Side-chain edits in a nanobody directed at a lipoyl-binding domain

The starting design was a 121-residue nanobody directed at the lipoyl-binding domain of the lipoamide acyltransferase from the Bacillus subtilis branched-chain alpha-keto acid dehydrogenase complex. All structures and outcomes described here were computed, and none was measured.

Target sequence: IEQMTMPQLGESVTEGTISKWLVAPGDKVNKYDPIAEVMTDKVNAEVPSSFTGTITELVGEEGQTLQVGEMICKIE

Starting design: QVQLVESGGGSVQAGGSLRLSCAASGVTLSNYDVGWFRQAPGKQREFVAAIDSSDGSTYYADSVKGRFTITRDNAKNTMYLQMDSLKPEDTAVYYCNAFLLEGGSFTPDYWGQGTQVTVSS

Folding the sequences together gives this model.
């Protein structure tokens, strides 16, 4: 099981909001496939998967703000 | 000082081609995953293409597979995006990015300033 975390999408950004999940638990993804849309004060971007595998858990609801470095999903 | 500078953008008609360049200084691109994101008005930056730093494999978003080709010239510290069979939905500001995906973290360490691509129908 690997973890993926809230990215720092822009300079001095400390938090981001999950605006939309693009995957669900049970979905198979390849590395670089977008898994979420994240909004910050500086940059809004799709977050690419760091791994190829199956999504096992999503952490955080759409609209929820998380700190940079907090876990946002698990993949195996 | 790290700097990524995009060039090669412009206006083309649907079905046309453009080649974008991203020249880097202050950073060695071969040490990073390198790629392109794009941002249409009112939308977030979406992933387009990347070259994996570990093995040089290339990856593409489904919307551009078969039409776009990413390459890198390490001697010139420059990467390229060849865009063929362009469609109006490819209209966006294109950003080059040097980033890492290590340890489950997407770390977009460096973004360029962007180059506009406009595709008319």
């Amino acid at each position: 099981i690997e973890q993926m975390t809230m990215p720092q999408l822009g300079e001095s950004v400390t938090e981001g909001t999950i605006s939309k999940w693009l995957v669900a638990p049970g979905d198979k993804v390849n590395k670089y496939d977008p898994i979420a849309e994240v909004m910050t004060d500086k940059v809004n971007a799709e977050v690419p998967s760091s791994f190829t595998g199956t999504i096992t858990e999503l952490v955080g609801e759409e609209g929820q703000t998380l700190q940079v470095g907090e876990m946002i999903c698990k993949i195996e | 000082q790290v700097q990524l500078v995009e060039s090669g953008g412009g206006s083309v008609q649907a079905g046309g081609s453009l080649r974008l360049s991203c020249a880097a200084s202050g950073v060695t691109l071969s040490n990073y995953d390198v790629g392109w994101f794009r941002q249409a008005p009112g939308k977030q930056r979406e992933f387009v293409a990347a070259i994996d730093s570990s093995d040089g494999s290339t990856y593409y978003a489904d919307s551009v597979k078969g039409r776009f080709t990413i390459t890198r010239d390490n001697a010139k510290n420059t990467m390229y995006l060849q865009m063929d069979s362009l469609k109006p939905e490819d209209t966006a500001v294109y950003y080059c990015n040097a980033f890492l995906l290590e340890g489950g973290s997407f770390t977009p360490d460096y973004w360029g300033q962007g180059t506009q691509v406009t595709v008319s129908s």

Residues are numbered sequentially along each chain, without an antibody numbering scheme. In the starting model, the binder's Asp33, Phe47, Ala50, Asp52, Tyr59, Phe99 and Leu101 surrounded target Tyr32, and Asp52 formed a salt bridge with Lys31 in the same target loop. Framework Arg45 made backbone hydrogen bonds with the target strand bearing Asn44 and Glu46, while CDR3 reached target Thr5, Pro7, Gln8 and Leu9.

1. The first mutant combined A50V in CDR2 with G103L and P108T in CDR3, and ranked far worse than the starting design. Binder Ala50 had rested against target Tyr32, Gly103 had grazed target Gln3 and Phe51, and Pro108 had lain against target Gln8 and Leu9. The mutant could not be placed reliably. Valine may have crowded the tyrosine, but no edit could be blamed individually.

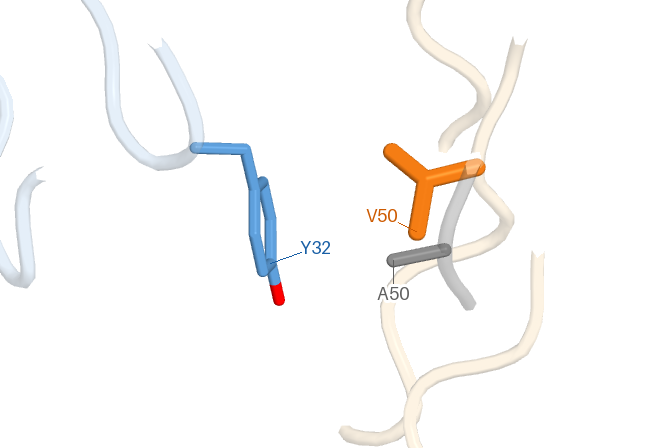
A50V beside target Tyr32, with the old side chain in gray, the new one in orange and the target residue in blue. Each close-up shows one of several predicted models, with close polar atoms joined by dashes; only those that persist from model to model count as bonds in the text.

2. With S53G in CDR2 and F99A and D109V in CDR3, predicted affinity rose, and this mutant became the incumbent. Val109 met target Gln8, where aspartate had lacked a stable partner; Ala99 gave up the phenylalanine's contact with target Tyr32; and position 53 remained unengaged. Binder Asp33 gained a salt bridge to target Lys31, Tyr59 settled against that lysine, and Phe37 reached target Pro48. Meanwhile, binder Phe47 and Asp52 lost hydrogen bonds and binder Glu46 lost its packing. The benefit may have come from this broader resettling.

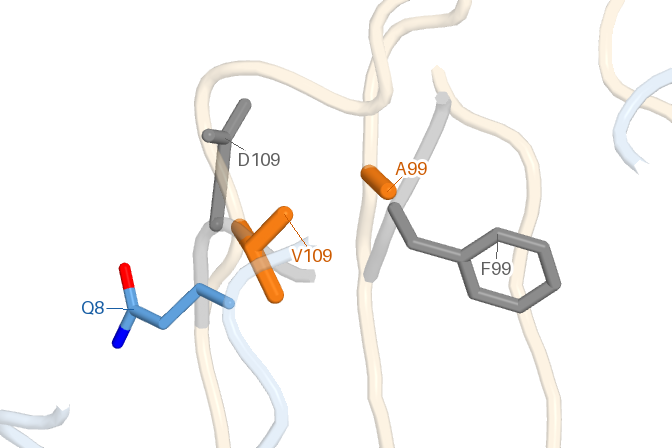
F99A and D109V with target Gln8, the old binder overlaid on the new pose.

3. D52N in CDR2, paired with G104F in CDR3, was predicted to impair binding. Neutral Asn52 only brushed target Lys31, where aspartate had formed a salt bridge, and Phe104 lost the glycine's backbone hydrogen bond to target Thr5. This mutant alone could not separate the two losses.

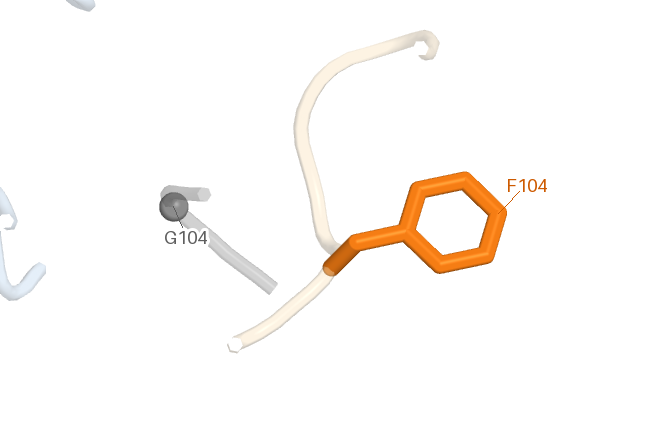
G104F, with the old binder overlaid on the new pose and no target residue close enough to draw.

4. G104D alone left predicted affinity essentially unchanged, and the incumbent stayed. The backbone bond to target Thr5 again disappeared, so it seemed dispensable. By inference, the missing salt bridge was the likelier cost in the previous mutant, although phenylalanine might have carried its own penalty.

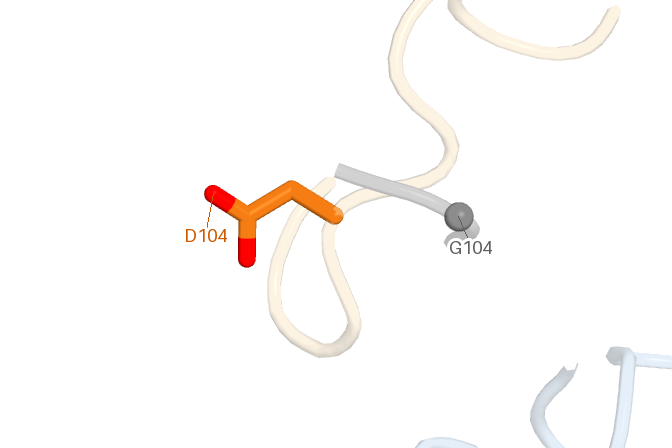
G104D, with the old binder overlaid on the new pose and no target residue nearby.

5. The CDR2 edit Y59R ranked worse. Binder Tyr59 had lain against target Lys31 and Tyr32, and its replacement yielded no dependable complex. An aromatic ring can cover both a tyrosine and the hydrocarbon stem of a lysine, whereas arginine probably fitted that surface less well and brought like charges together.

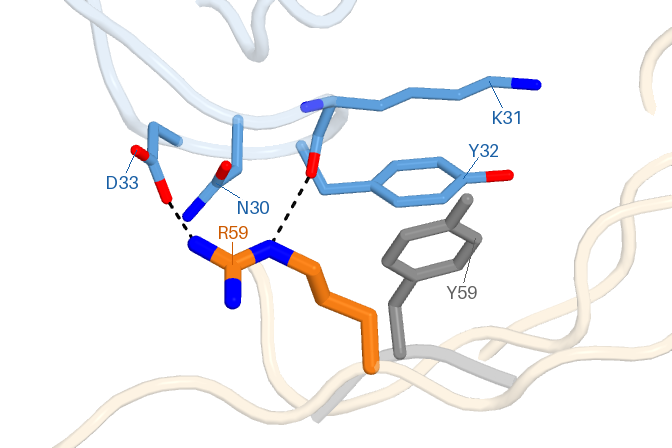
Y59R with target Asn30, Lys31, Tyr32 and Asp33.

6. Predicted affinity fell sharply with D52W in CDR2. The mutant's position on the target was uncertain, but tryptophan could not reproduce the aspartate's salt bridge to target Lys31. Since the neutral but similarly sized asparagine had accompanied a smaller decline, bulk may have compounded the loss of charge.

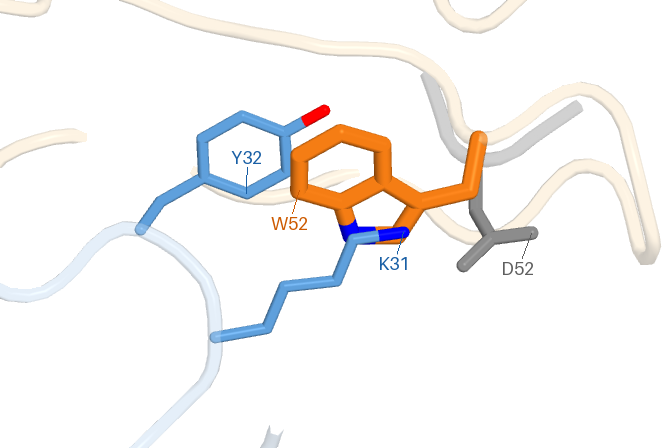
D52W overlaid on the earlier pose, with target Lys31 and Tyr32.

7. Together, D33M in CDR1, A50Y in CDR2 and V109T in CDR3 ranked far worse. The replaced residues had contacted target Lys31, Tyr32 and Gln8, respectively, and no reliable arrangement emerged without them. Plausibly, methionine removed a useful charge while tyrosine overfilled a space suited to alanine, though neither effect was isolated.

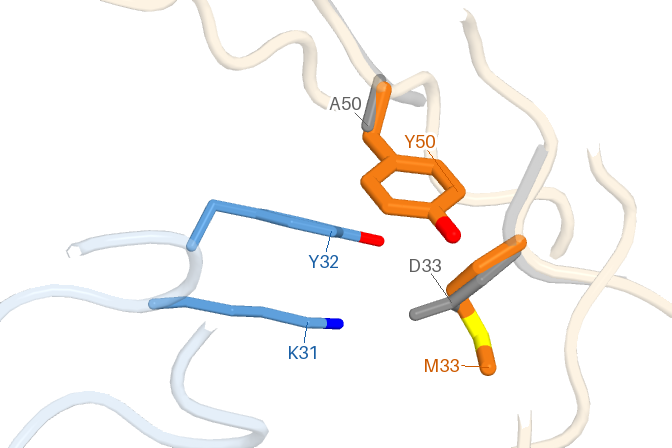
D33M and A50Y overlaid on the earlier pose, with target Lys31 and Tyr32.

8. The CDR2 edits G53S and T58L ranked level with the incumbent and were not retained. Neither position engaged the target consistently before or after, although binder Trp111 lost contact with target Glu11. Tolerance of the restored serine suggested that S53G had contributed little to the second mutant.

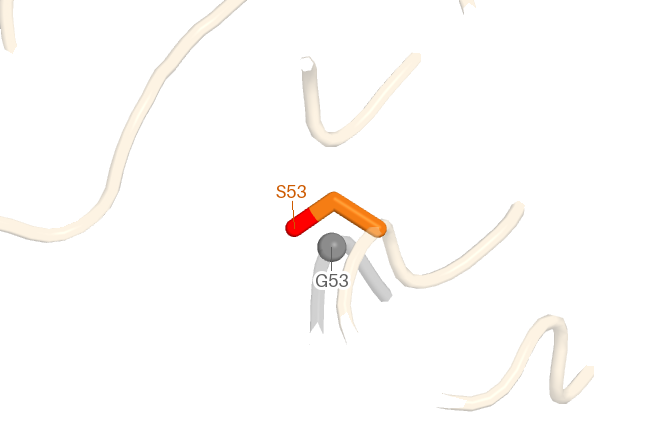
G53S, with no target residue close enough to draw.

9. L101R in CDR3 made no appreciable difference to predicted affinity and was not kept. Like leucine, arginine leaned on target Phe51. It added a hydrogen bond to the backbone of target Ser50 but placed its positive charge near target Lys31, so the gain and the repulsion may have cancelled.

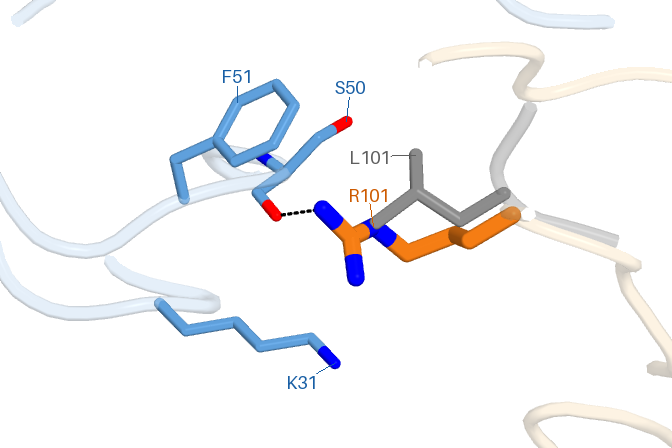
L101R with target Lys31, Ser50 and Phe51.

10. Combining D33A in CDR1 with D52F in CDR2 was predicted to impair binding severely. Both carboxylates that had paired with target Lys31 were removed, and the binder no longer had a well-defined placement. The result fitted a preference for acidic partners around this lysine, although the added ring could also have interfered.

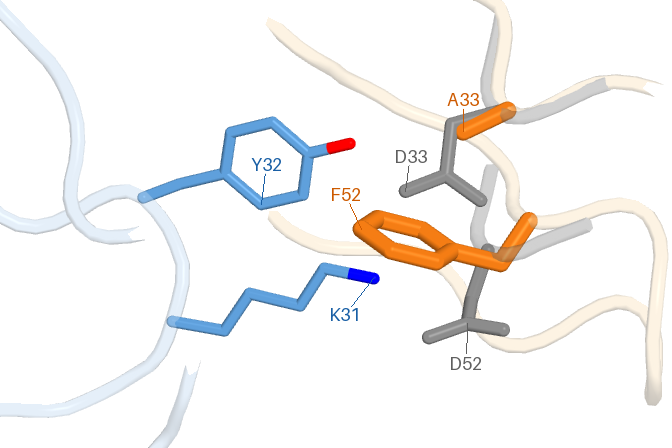
D52F and D33A overlaid on the earlier pose, with target Lys31 and Tyr32.

11. A mutant carrying D52Y and Y59F in CDR2 and F106M in CDR3 ranked far worse. In the incumbent, Asp52 had paired with target Lys31, Tyr59 had covered target Lys31 and Tyr32, and Phe106 had touched target Ser50. The new contacts could not be established. Given the behaviour of D52W, another aromatic residue at position 52 was the leading suspect.

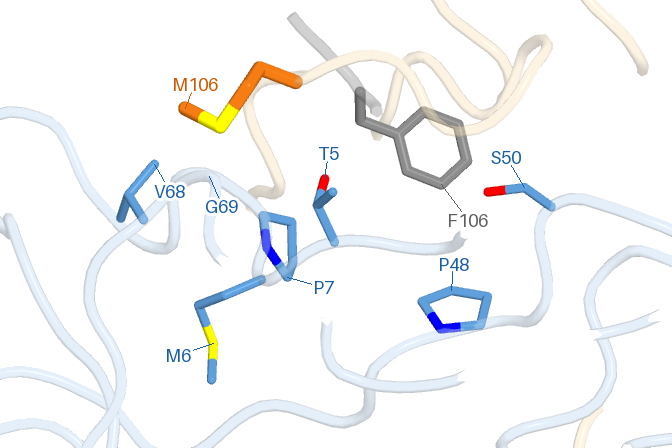
F106M with target residues including Thr5, Pro7, Pro48 and Ser50.

12. With Y59V in CDR2, predicted affinity fell. Valine still touched target Tyr32 but no longer reached target Lys31, and binder Trp111 again parted from target Glu11. Taken with Y59R, this suggested that the position benefited from a ring broad enough to span both target side chains.

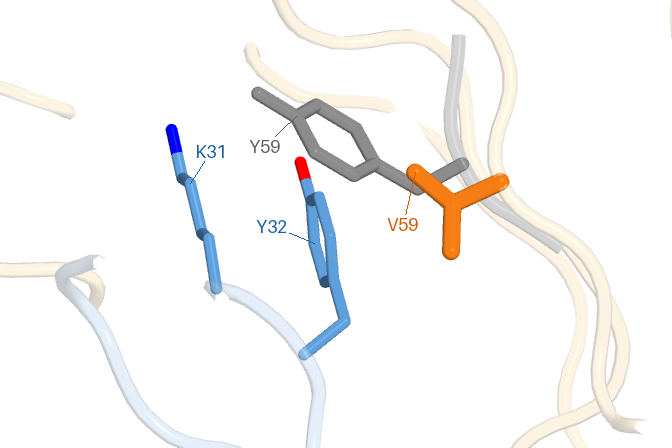
Y59V with target Lys31 and Tyr32.

13. V109S in CDR3 was predicted to improve binding and was carried forward. Valine had simply rested against target Gln8. Serine kept that contact and added hydrogen bonds, both through its own backbone and to the backbone of the glutamine. A small polar residue thus appeared better matched to this target loop than a hydrophobic one or the original charged aspartate.

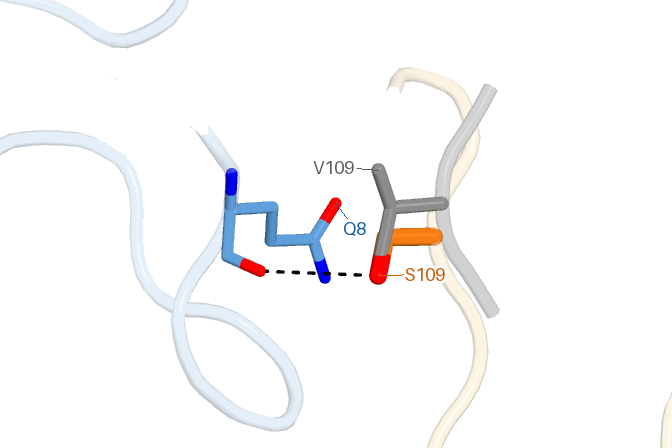
V109S with target Gln8.

14. The CDR3 edit S105T ranked worse than the new incumbent. Threonine stayed against target Thr5 but lost the serine's hydrogen bond to it, and binder Phe106 lost contact with target Lys31. The branched side chain may have disturbed the loop without supplying any compensating interaction.

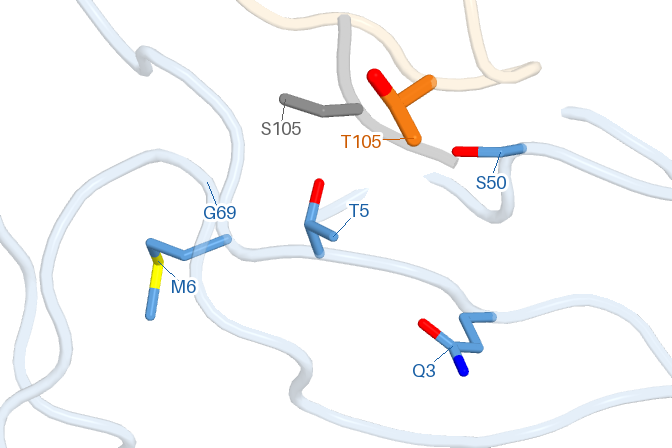
S105T with target Gln3, Thr5, Met6, Ser50 and Gly69.

15. D33E in CDR1 and S105P in CDR3 together ranked better, giving a new incumbent. Glu33 kept the salt bridge to target Lys31 and added a hydrogen bond to target Tyr32, perhaps through its longer reach. Pro105 abandoned target Thr5, and the CDR3 contacts shifted: binder Phe106 left target Lys31, Tyr32 and Ser50, while Leu100 gained target Pro7 and Pro48 and Leu101 gained target Tyr32. Proline may have favored a different loop shape, but the credit could not be divided between the edits.

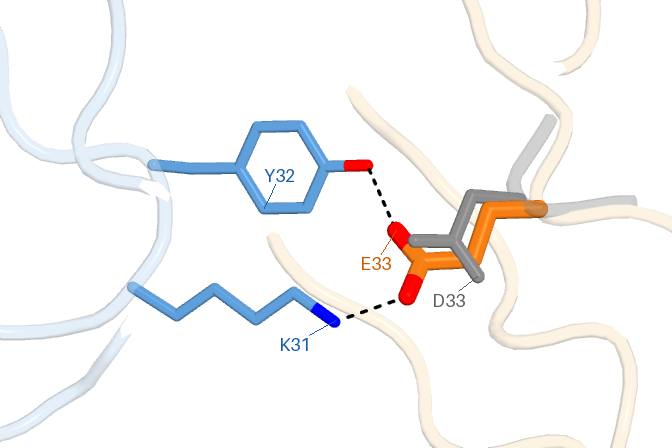
D33E with target Lys31 and Tyr32.

16. When Y59L in CDR2 was joined by L101Y in CDR3, predicted affinity fell steeply. Binder Tyr59 had covered target Lys31 and Tyr32, and Leu101 had met target Tyr32 and Ser50. No trustworthy complex resulted. Removing one ring and adding another may have spoiled the fit around the target tyrosine.

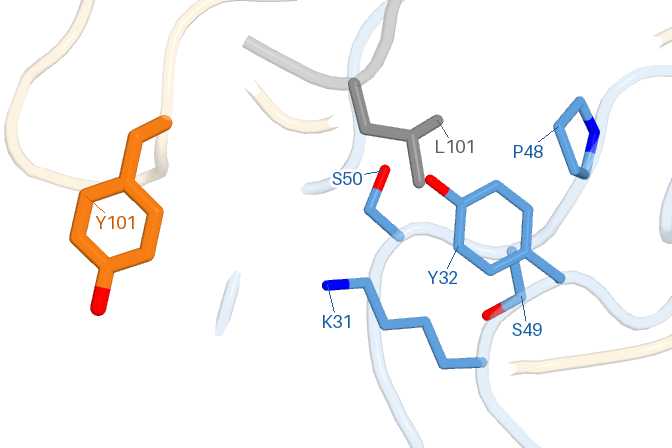
L101Y overlaid on the earlier pose, with target Lys31, Tyr32, Pro48, Ser49 and Ser50.

The best design was the fifteenth mutant, which differed from the start by D33E, S53G, F99A, S105P and D109S. It ranked far better than the starting design, and its interface was predicted with moderate confidence.

Final design: QVQLVESGGGSVQAGGSLRLSCAASGVTLSNYEVGWFRQAPGKQREFVAAIDGSDGSTYYADSVKGRFTITRDNAKNTMYLQMDSLKPEDTAVYYCNAALLEGGPFTPSYWGQGTQVTVSS

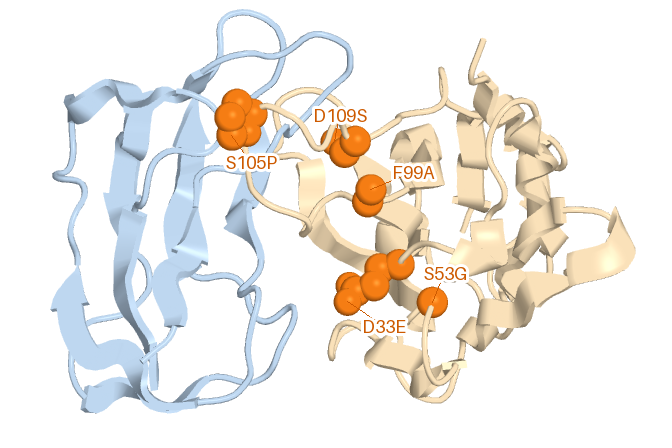
The final complex, with the target in pale blue, the binder in pale orange and side chains that differ from the start as orange spheres.

Overall, the predictions favored a binder that enclosed target Lys31 and Tyr32 with acidic residues at positions 33 and 52, tyrosine at 59, and nonpolar support from Phe47, Ala50 and Leu101. At target Gln8, they favored a small hydrogen-bonding residue at binder position 109. Binder Leu100 covered target Pro7 and Pro48, while framework Gln44 and Arg45 held the target strand around Asn44 and Trp111 lay along target residues 8 to 11, although these binder positions were never varied. Binder positions 53, 58 and 104 tolerated some change, and bonds to target Thr5 appeared expendable in some settings. The changes to avoid, on these predictions, were a bulky neutral residue at 52 and a short or positively charged one at 59. Less certainly, because they occurred only alongside other edits, loss of the acid at 33 and enlargement of Ala50 were also disfavored.